# Reading a nanobody interface with a cytoplasmic protein, edit by edit

The target is a cytoplasmic protein, or possibly one domain of it: MDPAQLERLVTVVMPYGKHKGTAIADLPGNYLNWFAREGFPPGDIGRLLALMHEIDHNGLSHLLVPLRAARKG

The starting binder is a nanobody (VHH): EVQLVESGGGLVQPGRSLTLSCAASGFTSDILTDGWYRQAPGKQRELVAAIFAILTYYADSVKGRFTISRDNAKNSIYLQMNSLRPEDTALYYCARRQLVGGRIIQVWGQGTQVTVSS

A model of the two together, with the target as the first chain:
């Protein structure tokens, strides 16, 4: 796993859907769970969503706070 | 195909240490999480420790005693277990979660037995 992908969670935004424009790290857990049940999309966005789901599912979202602070995001 | 092979288990006295190793091999898609689980007789398998890139998780029962680490160059995951207790007795499994075709797929090793007894 590339450590730089953690930074991308706070910089990349959802490109479509109900939460378009929201940073991946700020997506609601139930939205991430929906992808987990139905399938993550192909490509880079799907990888970021899946990583965020794993972090959120394990209660580790607080570890992203320093990355948000550095970005103001 | 991903294969996970655990090693380092054994019989030890309470208070001693062990290091478990997990060798990963084969082509993998996007790796999301590497982790250690354990299962004691008659109990459900439980997550002990996990690593998400540079983030780590520990179950409350092992915090401060166990440390998970990963060596990407050796494609190996380790669990350092210190101050072992009889209740740590279990079959320990390495697991990897990866994204394949939009699905999170979990791969398990065969397990390595850790027995903590006088």
């Amino acid at each position: 796993m590339d450590p730089a992908q953690l930074e991308r969670l706070v910089t990349v935004v959802m490109p479509y859907g109900k939460h378009k424009g929201t940073a991946i790290a700020d997506l609601p857990g139930n939205y991430l769970n929906w992808f987990a049940r139905e399938g993550f999309p192909p490509g880079d966005i799907g990888r970021l969503l899946a990583l965020m789901h794993e972090i959120d599912h394990n209660g580790l979202s607080h570890l992203l706070v320093p990355l948000r602070a550095a970005r103001k995001g | 195909e991903v294969q996970l092979v655990e090693s380092g288990g054994g019989l030890v006295q309470p208070g001693r240490s062990l290091t478990l190793s997990c060798a990963a091999s084969g082509f993998t898609s996007d790796i999301l999480t590497d982790g250690w689980y354990r299962q004691a007789p008659g109990k459900q398998r439980e997550l002990v420790a996990a690593i998400f890139a540079i983030l780590t998780y520990y179950a409350d029962s092992v915090k401060g005693r166990f440390t998970i680490s990963r060596d990407n160059a050796k494609n190996s995951i380790y669990l350092q277990m210190n101050s072992l207790r009889p209740e740590d007795t279990a079959l320990y499994y390495c697991a990897r979660r990866q994204l394949v075709g939009g699905r999170i797929i979990q791969v398990w090793g065969q397990g390595t037995q850790v027995t903590v007894s006088s």

Numbering runs sequentially along each chain, without an antibody scheme. All structures and outcomes here are computed, and none has been measured.

The site is mostly helical. Target Leu6, Leu60 and Leu63 offer a hydrophobic surface to the binder's CDR2 loop, while target Phe40, in a loop, joins Arg47 and Ala50 in facing CDR3. The acidic target Glu54 meets residues from all three CDRs. Each design is built on the current lead, initially the starting sequence, and compared with it.

## Leu32Tyr

With Leu32Tyr in CDR1, predicted affinity for the target worsens. The leucine rests against target Ala50 and Glu54, and the tyrosine variant cannot be placed reliably. A longer, rigid ring may fit poorly against that helix, so leucine stays.

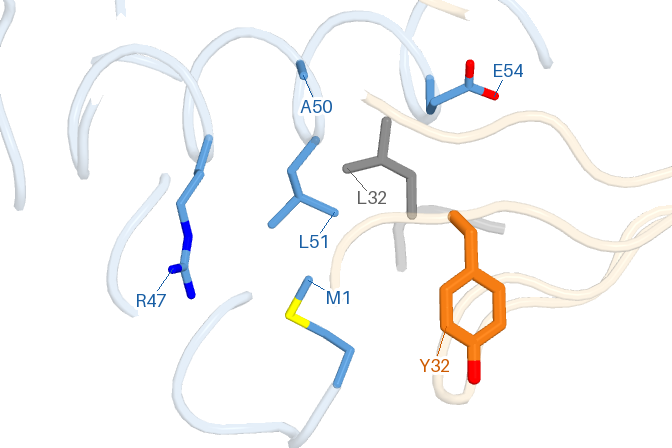
Leu32Tyr near target Arg47, Ala50, Leu51 and Glu54, with the old side chain in gray, the new one in orange and target residues in blue. Dashes in these pictures mark polar contacts in a single prediction; a bond that most other predictions lack is treated as absent in the text.

## Leu55Val + Arg103Asn

Leu55Val + Arg103Asn is expected to weaken the complex. In the current lead, CDR2 Leu55 touches target Leu6 and Leu63, and CDR3 Arg103 hydrogen-bonds to the backbone of target Arg37. Both replacements are shorter and may fall out of reach, but the new geometry is uncertain and neither edit is isolated.

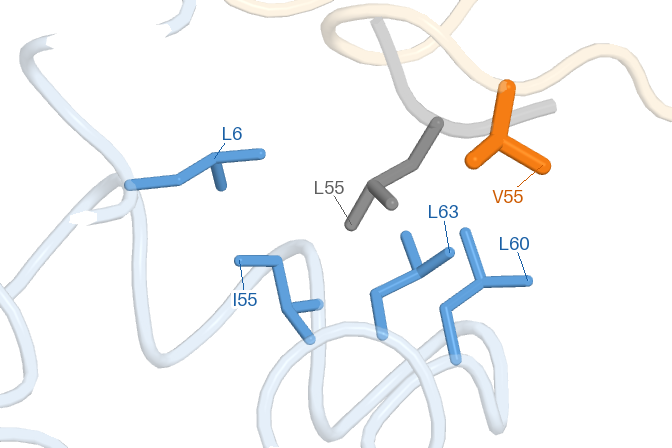
Leu55Val beside target Leu6, Ile55, Leu60 and Leu63.

## Gly102Met

After Gly102Met, the binder is predicted to bind more loosely. This CDR3 glycine makes a backbone-to-backbone hydrogen bond with target Phe40. Methionine could in principle make the same bond, and without a dependable model of the variant, the contacts do not explain the loss.

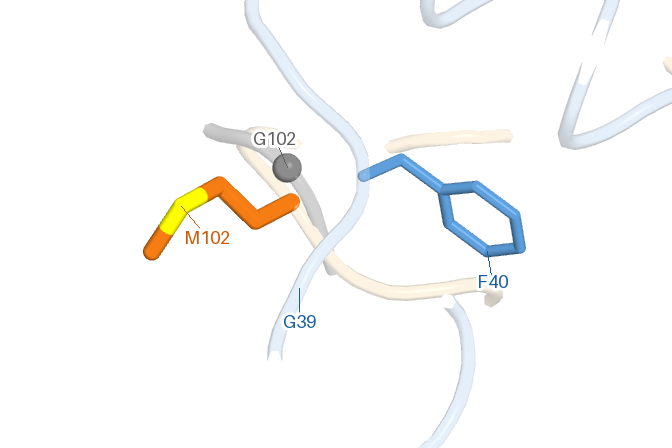
Gly102Met next to target Gly39 and Phe40.

## Leu32Asp + Phe52Arg

Computed affinity falls with Leu32Asp + Phe52Arg. Binder Leu32 lies against target Ala50 and Glu54, and CDR2 Phe52 against target Glu54, Asn58 and Leu60. Where the replacements settle is unclear. Both put charge where there was nonpolar packing, and the aspartate might also repel target Glu54, so either could be responsible.

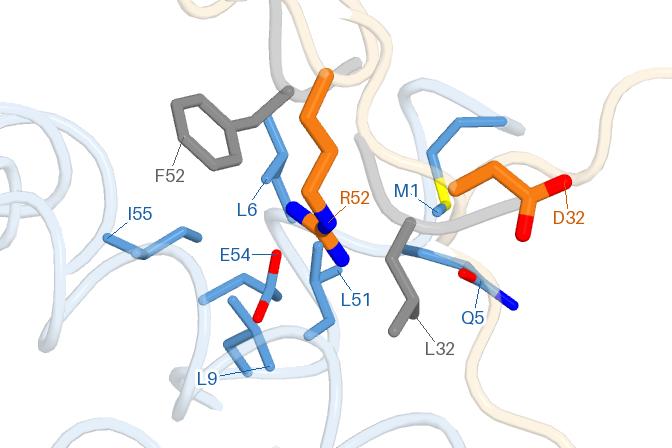
Leu32Asp + Phe52Arg laid onto the current lead's pose, with target residues including Leu6, Leu51, Glu54 and Ile55.

## Ile54Leu + Gly102Arg

Ile54Leu + Gly102Arg is expected to leave the complex about as strong as before, and is not carried forward. In CDR2, Ile54 touches target Pro3 and Leu6, whereas leucine keeps only Pro3. Binder Arg102 preserves the backbone pairing with target Phe40, adds hydrogen bonding to that residue's backbone, and lies along target Gly39 and Phe40.

A gain in one loop may offset a loss in the other. Position 102 can evidently hold a large side chain in this model, so the methionine result is unlikely to reflect a strict need for glycine.

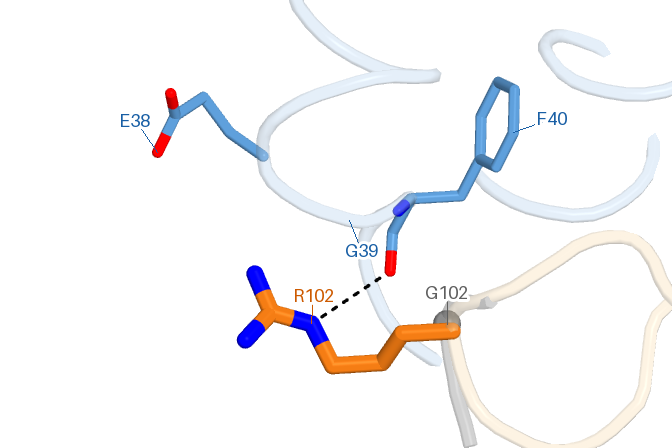
Gly102Arg alongside target Glu38, Gly39 and Phe40.

## Leu99Phe

After Leu99Phe, modelled binding is looser. CDR3 Leu99 sits among target Phe40, Arg47 and Ala50. The variant gives no trustworthy arrangement, but since phenylalanine is also hydrophobic, size or shape is the more plausible problem.

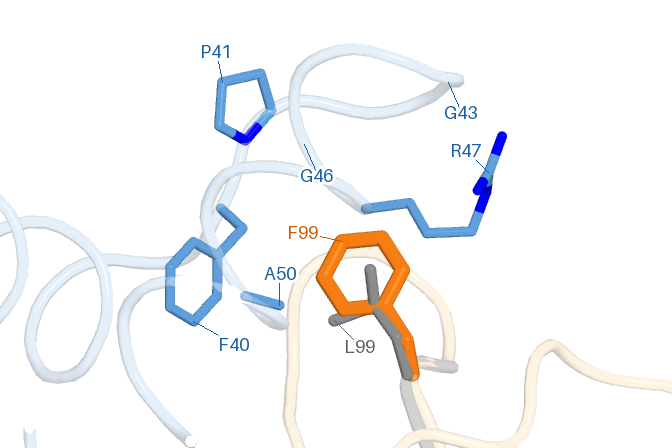
Leu99Phe among target Phe40, Pro41, Gly46, Arg47 and Ala50.

## Leu99Tyr + Ile104Asp

Predicted affinity drops with Leu99Tyr + Ile104Asp. Both original CDR3 residues touch target Phe40, and Ile104 also meets target Glu54. The new contacts are unresolved. Another ring at position 99 echoes the previous design, while aspartate at 104 would remove hydrophobic surface and bring like charges together. Both may contribute.

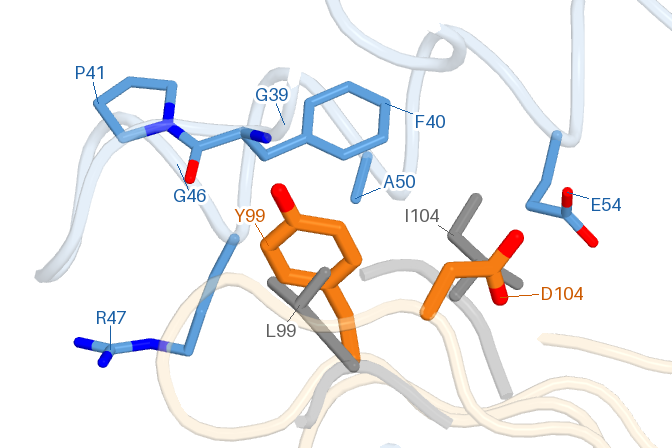
Leu99Tyr + Ile104Asp superimposed on the current lead's pose, near target Phe40, Arg47, Ala50 and Glu54.

## Leu55Phe + Arg103Glu

A weaker complex is expected from Leu55Phe + Arg103Glu. Phenylalanine could crowd the spot where binder Leu55 meets target Leu6 and Leu63. Glutamate reverses the charge at 103, and its side chain cannot donate a hydrogen bond to the target Arg37 backbone as arginine can. These remain guesses, because the variant's placement is uncertain.

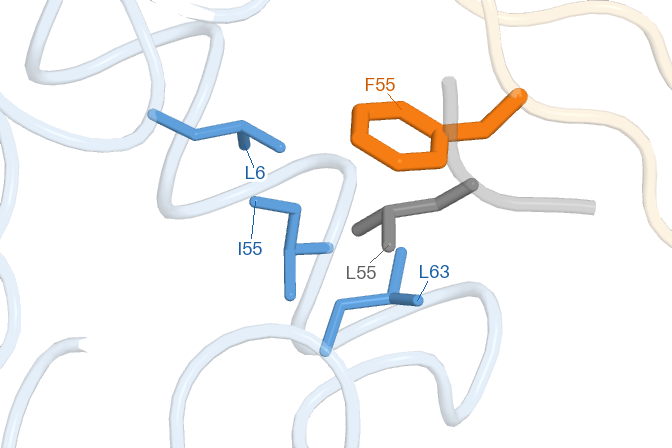
Leu55Phe with target Leu6, Ile55 and Leu63.

## Thr33Ile + Leu55Phe

After Thr33Ile + Leu55Phe, the binder is predicted to hold the target less tightly. CDR1 Thr33 hydrogen-bonds to target Glu54, and isoleucine has no hydroxyl to offer. No clear binding mode emerges. Both designs containing Leu55Phe lose ground, which casts suspicion on the ring, although each includes another plausible cause.

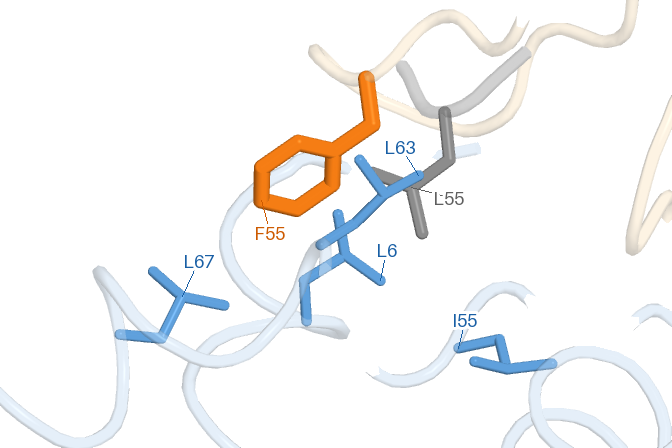
Leu55Phe amid target Leu6, Ile55, Leu63 and Leu67.

## Ala53Leu + Leu99Asp

With Ala53Leu + Leu99Asp, computed affinity worsens. The small CDR2 Ala53 fits against target Met1 and Leu6, where leucine may need more room. Aspartate at 99 would put a charge beside target Phe40 and Ala50, a cost that nearby target Arg47 might not repay. The modelled structure is too uncertain to separate these ideas.

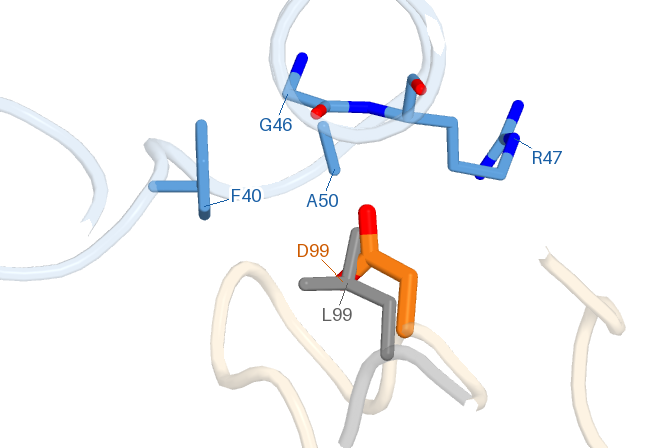
Leu99Asp overlaid on the current lead's pose, with target Phe40, Gly46, Arg47 and Ala50.

## Arg103Gln

Arg103Gln is expected to leave binding essentially unchanged. The hydrogen bond to the target Arg37 backbone disappears, and glutamine only grazes target Glu38 and Gly39. Arginine stays, but neither its bond nor its charge seems essential. That hints that position 55 mattered in the earlier pairs with edits at 103, though asparagine and glutamate need not behave like glutamine.

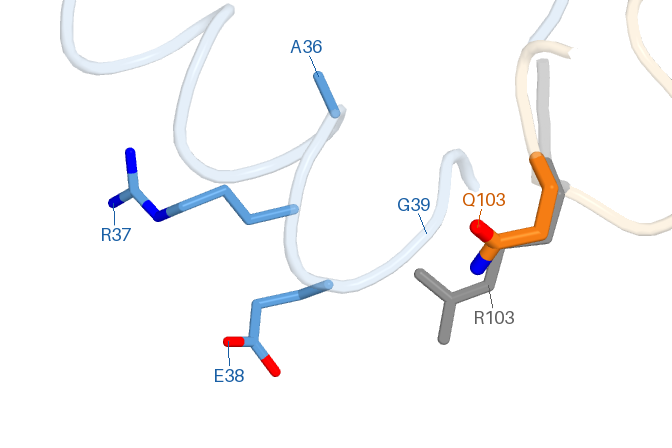
Arg103Gln by target Ala36, Arg37, Glu38 and Gly39.

## Arg97Lys

After Arg97Lys in CDR3, the binder is predicted to bind much as before. Lysine keeps both the packing and the salt bridge with target Glu54. Nearby, binder Thr33 trades its hydrogen bond to that glutamate for packing, and binder Leu32 loses touch with it. Either positive side chain appears to serve, and the current lead keeps arginine.

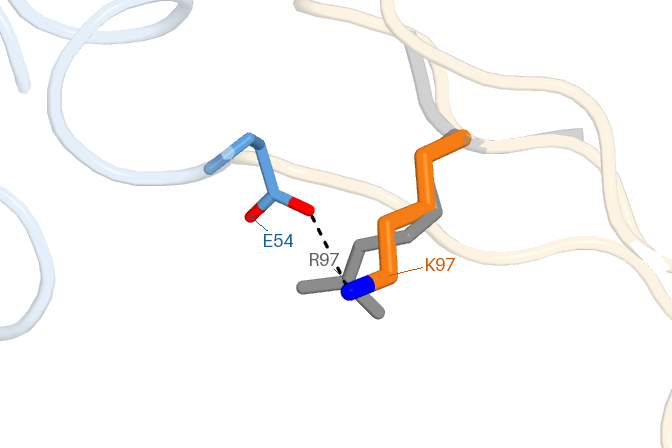
Arg97Lys opposite target Glu54.

## Phe52Leu

With Phe52Leu, predicted affinity improves, and this design becomes the current lead. Phenylalanine contacts target Glu54, Asn58 and Leu60. Leucine keeps Glu54 but shifts to target Leu51 and Ile55. The smaller, branched side chain may nestle better against the hydrophobic part of that helix.

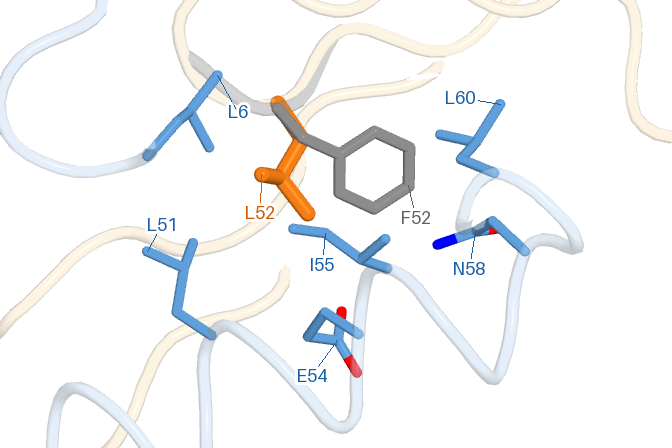
Phe52Leu with target Leu51, Glu54, Ile55, Asn58 and Leu60.

## Tyr57Lys

Tyr57Lys in CDR2 is expected to strengthen the complex greatly, and it joins Phe52Leu in the current lead. Tyrosine touches only target Leu60. Lysine retains that contact, lies against target Asn58 and hydrogen-bonds to its backbone, while binder Leu52 loses contact with target Leu51.

Lysine's flexible carbon chain can supply packing while its amine reaches a backbone carbonyl, which plausibly explains the gain. No salt bridge appears for it, a reminder that lysine can be useful without an acidic partner.

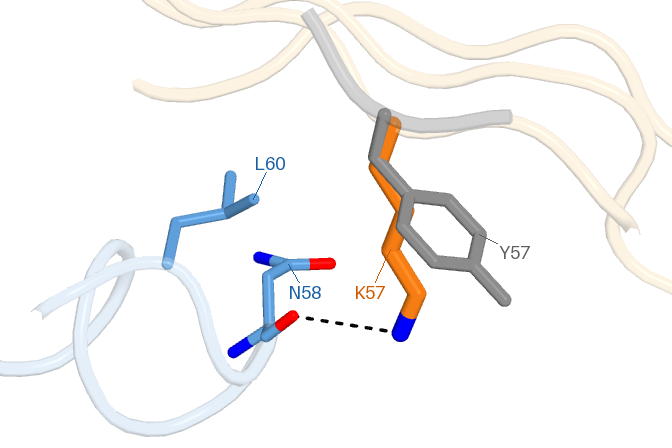
Tyr57Lys beside target Asn58 and Leu60.

## Leu52Val + Arg103Tyr

After Leu52Val + Arg103Tyr, the binder is predicted to bind tighter, and both edits enter the current lead. Valine keeps target Glu54 and Ile55 and adds Leu60. Tyrosine exchanges the hydrogen bond to the target Arg37 backbone for one to the Glu38 backbone, and rests on target Glu38 and Gly39.

Elsewhere, binder Leu55 gains target Leu60, and binder Ile104 gains target His53. Both loops may be seating more closely, but the benefit cannot be assigned to either edit alone.

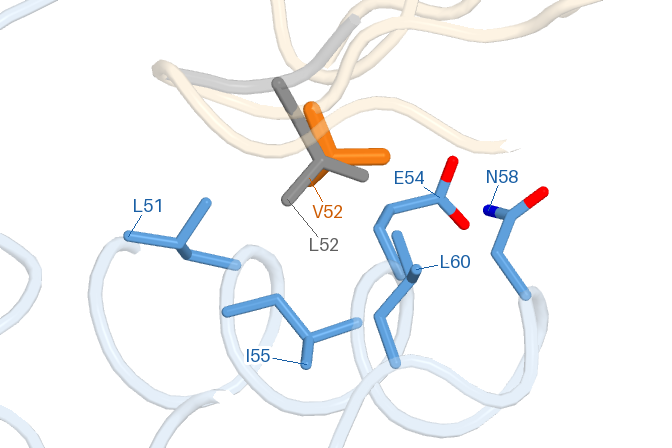
Leu52Val near target Leu51, Glu54, Ile55, Asn58 and Leu60.

## Arg97Gln

Computed affinity falls sharply with Arg97Gln. Arginine forms a salt bridge with target Glu54, which neutral glutamine cannot reproduce, and the variant has no reliable placement. Since lysine was tolerated in an earlier background, positive charge looks like the important property here.

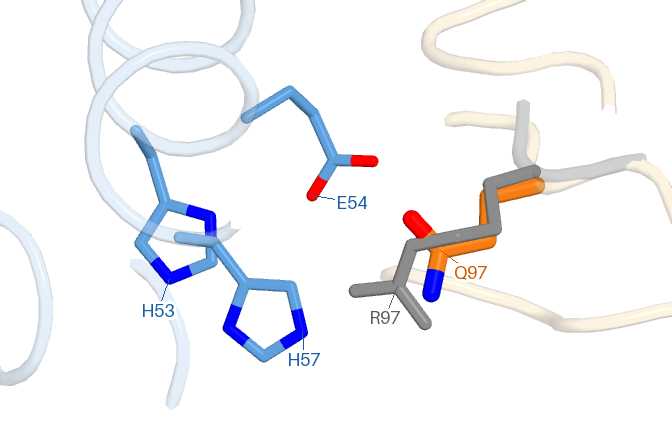
Arg97Gln laid onto the current lead's pose, by target His53, Glu54 and His57.

## Leu55Val + Ile104Tyr

Leu55Val + Ile104Tyr is expected to weaken the complex substantially. Binder Leu55 spans target Leu6, Ile55, Leu60 and Leu63, whereas valine reaches only Leu60 and Leu63. Binder Ala53 also loses target Met1 and Leu6, although binder Val52 picks up target Asn58.

Tyrosine at 104 keeps target Phe40 and His53, loses Glu54, and hydrogen-bonds to His53 and the Ala50 backbone. The new bonds apparently fail to make up for the lost packing, though the two edits' effects are not separated.

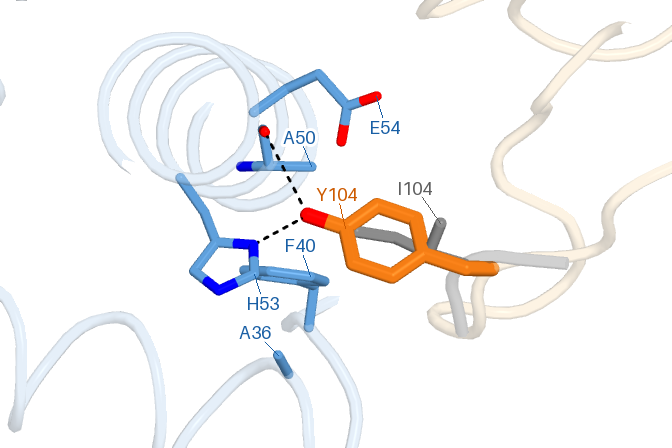
Ile104Tyr among target Ala36, Phe40, Ala50, His53 and Glu54.

## Lys57His + Leu99Ser

After Lys57His + Leu99Ser, modelled binding is far looser. Histidine keeps target Leu60 but loses the packing and hydrogen bond with target Asn58. Serine makes no lasting contact where leucine met target Phe40, Arg47 and Ala50, and binder Ile104 slips away from target Glu54. Each edit removes interactions that earlier designs suggest are useful, so both may share the blame.

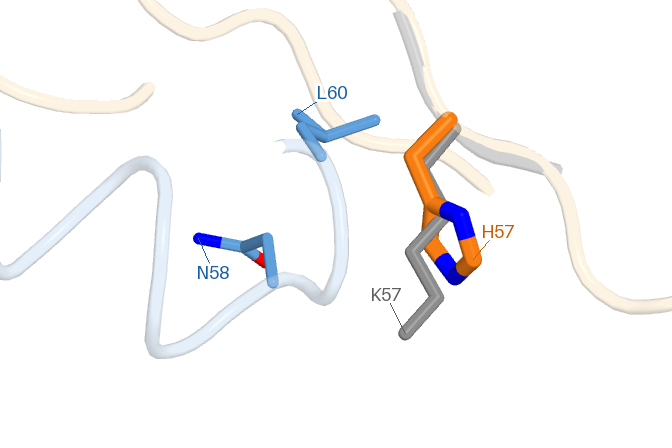
Lys57His next to target Asn58 and Leu60.

## The best design overall

The top-ranked design carries Phe52Val + Tyr57Lys + Arg103Tyr relative to the start: EVQLVESGGGLVQPGRSLTLSCAASGFTSDILTDGWYRQAPGKQRELVAAIVAILTKYADSVKGRFTISRDNAKNSIYLQMNSLRPEDTALYYCARRQLVGGYIIQVWGQGTQVTVSS

It is predicted to bind far better than the starting nanobody, and its interface is modelled with confidence.

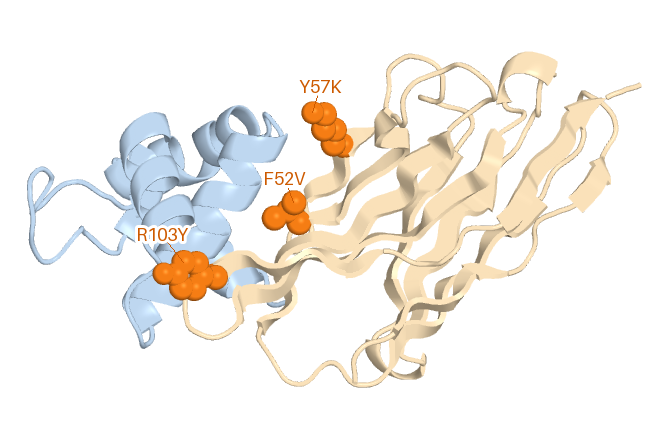
The whole final complex, with the target in pale blue, the binder in pale orange and the Phe52Val + Tyr57Lys + Arg103Tyr side chains as orange spheres.

## What this target wants from a binder

Around target Glu54, the predictions favor a positive side chain at binder position 97, either arginine or lysine, with Leu32 and Thr33 alongside.

In CDR2, they favor modestly sized aliphatic residues against the target's hydrophobic patch: leucine or valine at 52 and leucine at 55, with Ala53 and Ile54 covering the target's N-terminal end. Lysine at 57, reaching the target Asn58 backbone, gives the largest predicted gain from a single edit.

In CDR3, they favor Leu99 and Ile104 against target Phe40, with the backbone of position 102 hydrogen-bonded to it. Position 103 is more forgiving, and the best design has tyrosine there, although it was only tested together with Val52.

The predictions argue most directly against neutralizing position 97, placing aromatic rings at 32 or 99, and using methionine at 102. Paired edits also caution against replacing Leu55 or Ile104, or putting charged or small polar side chains at the packing positions 32, 52 and 99.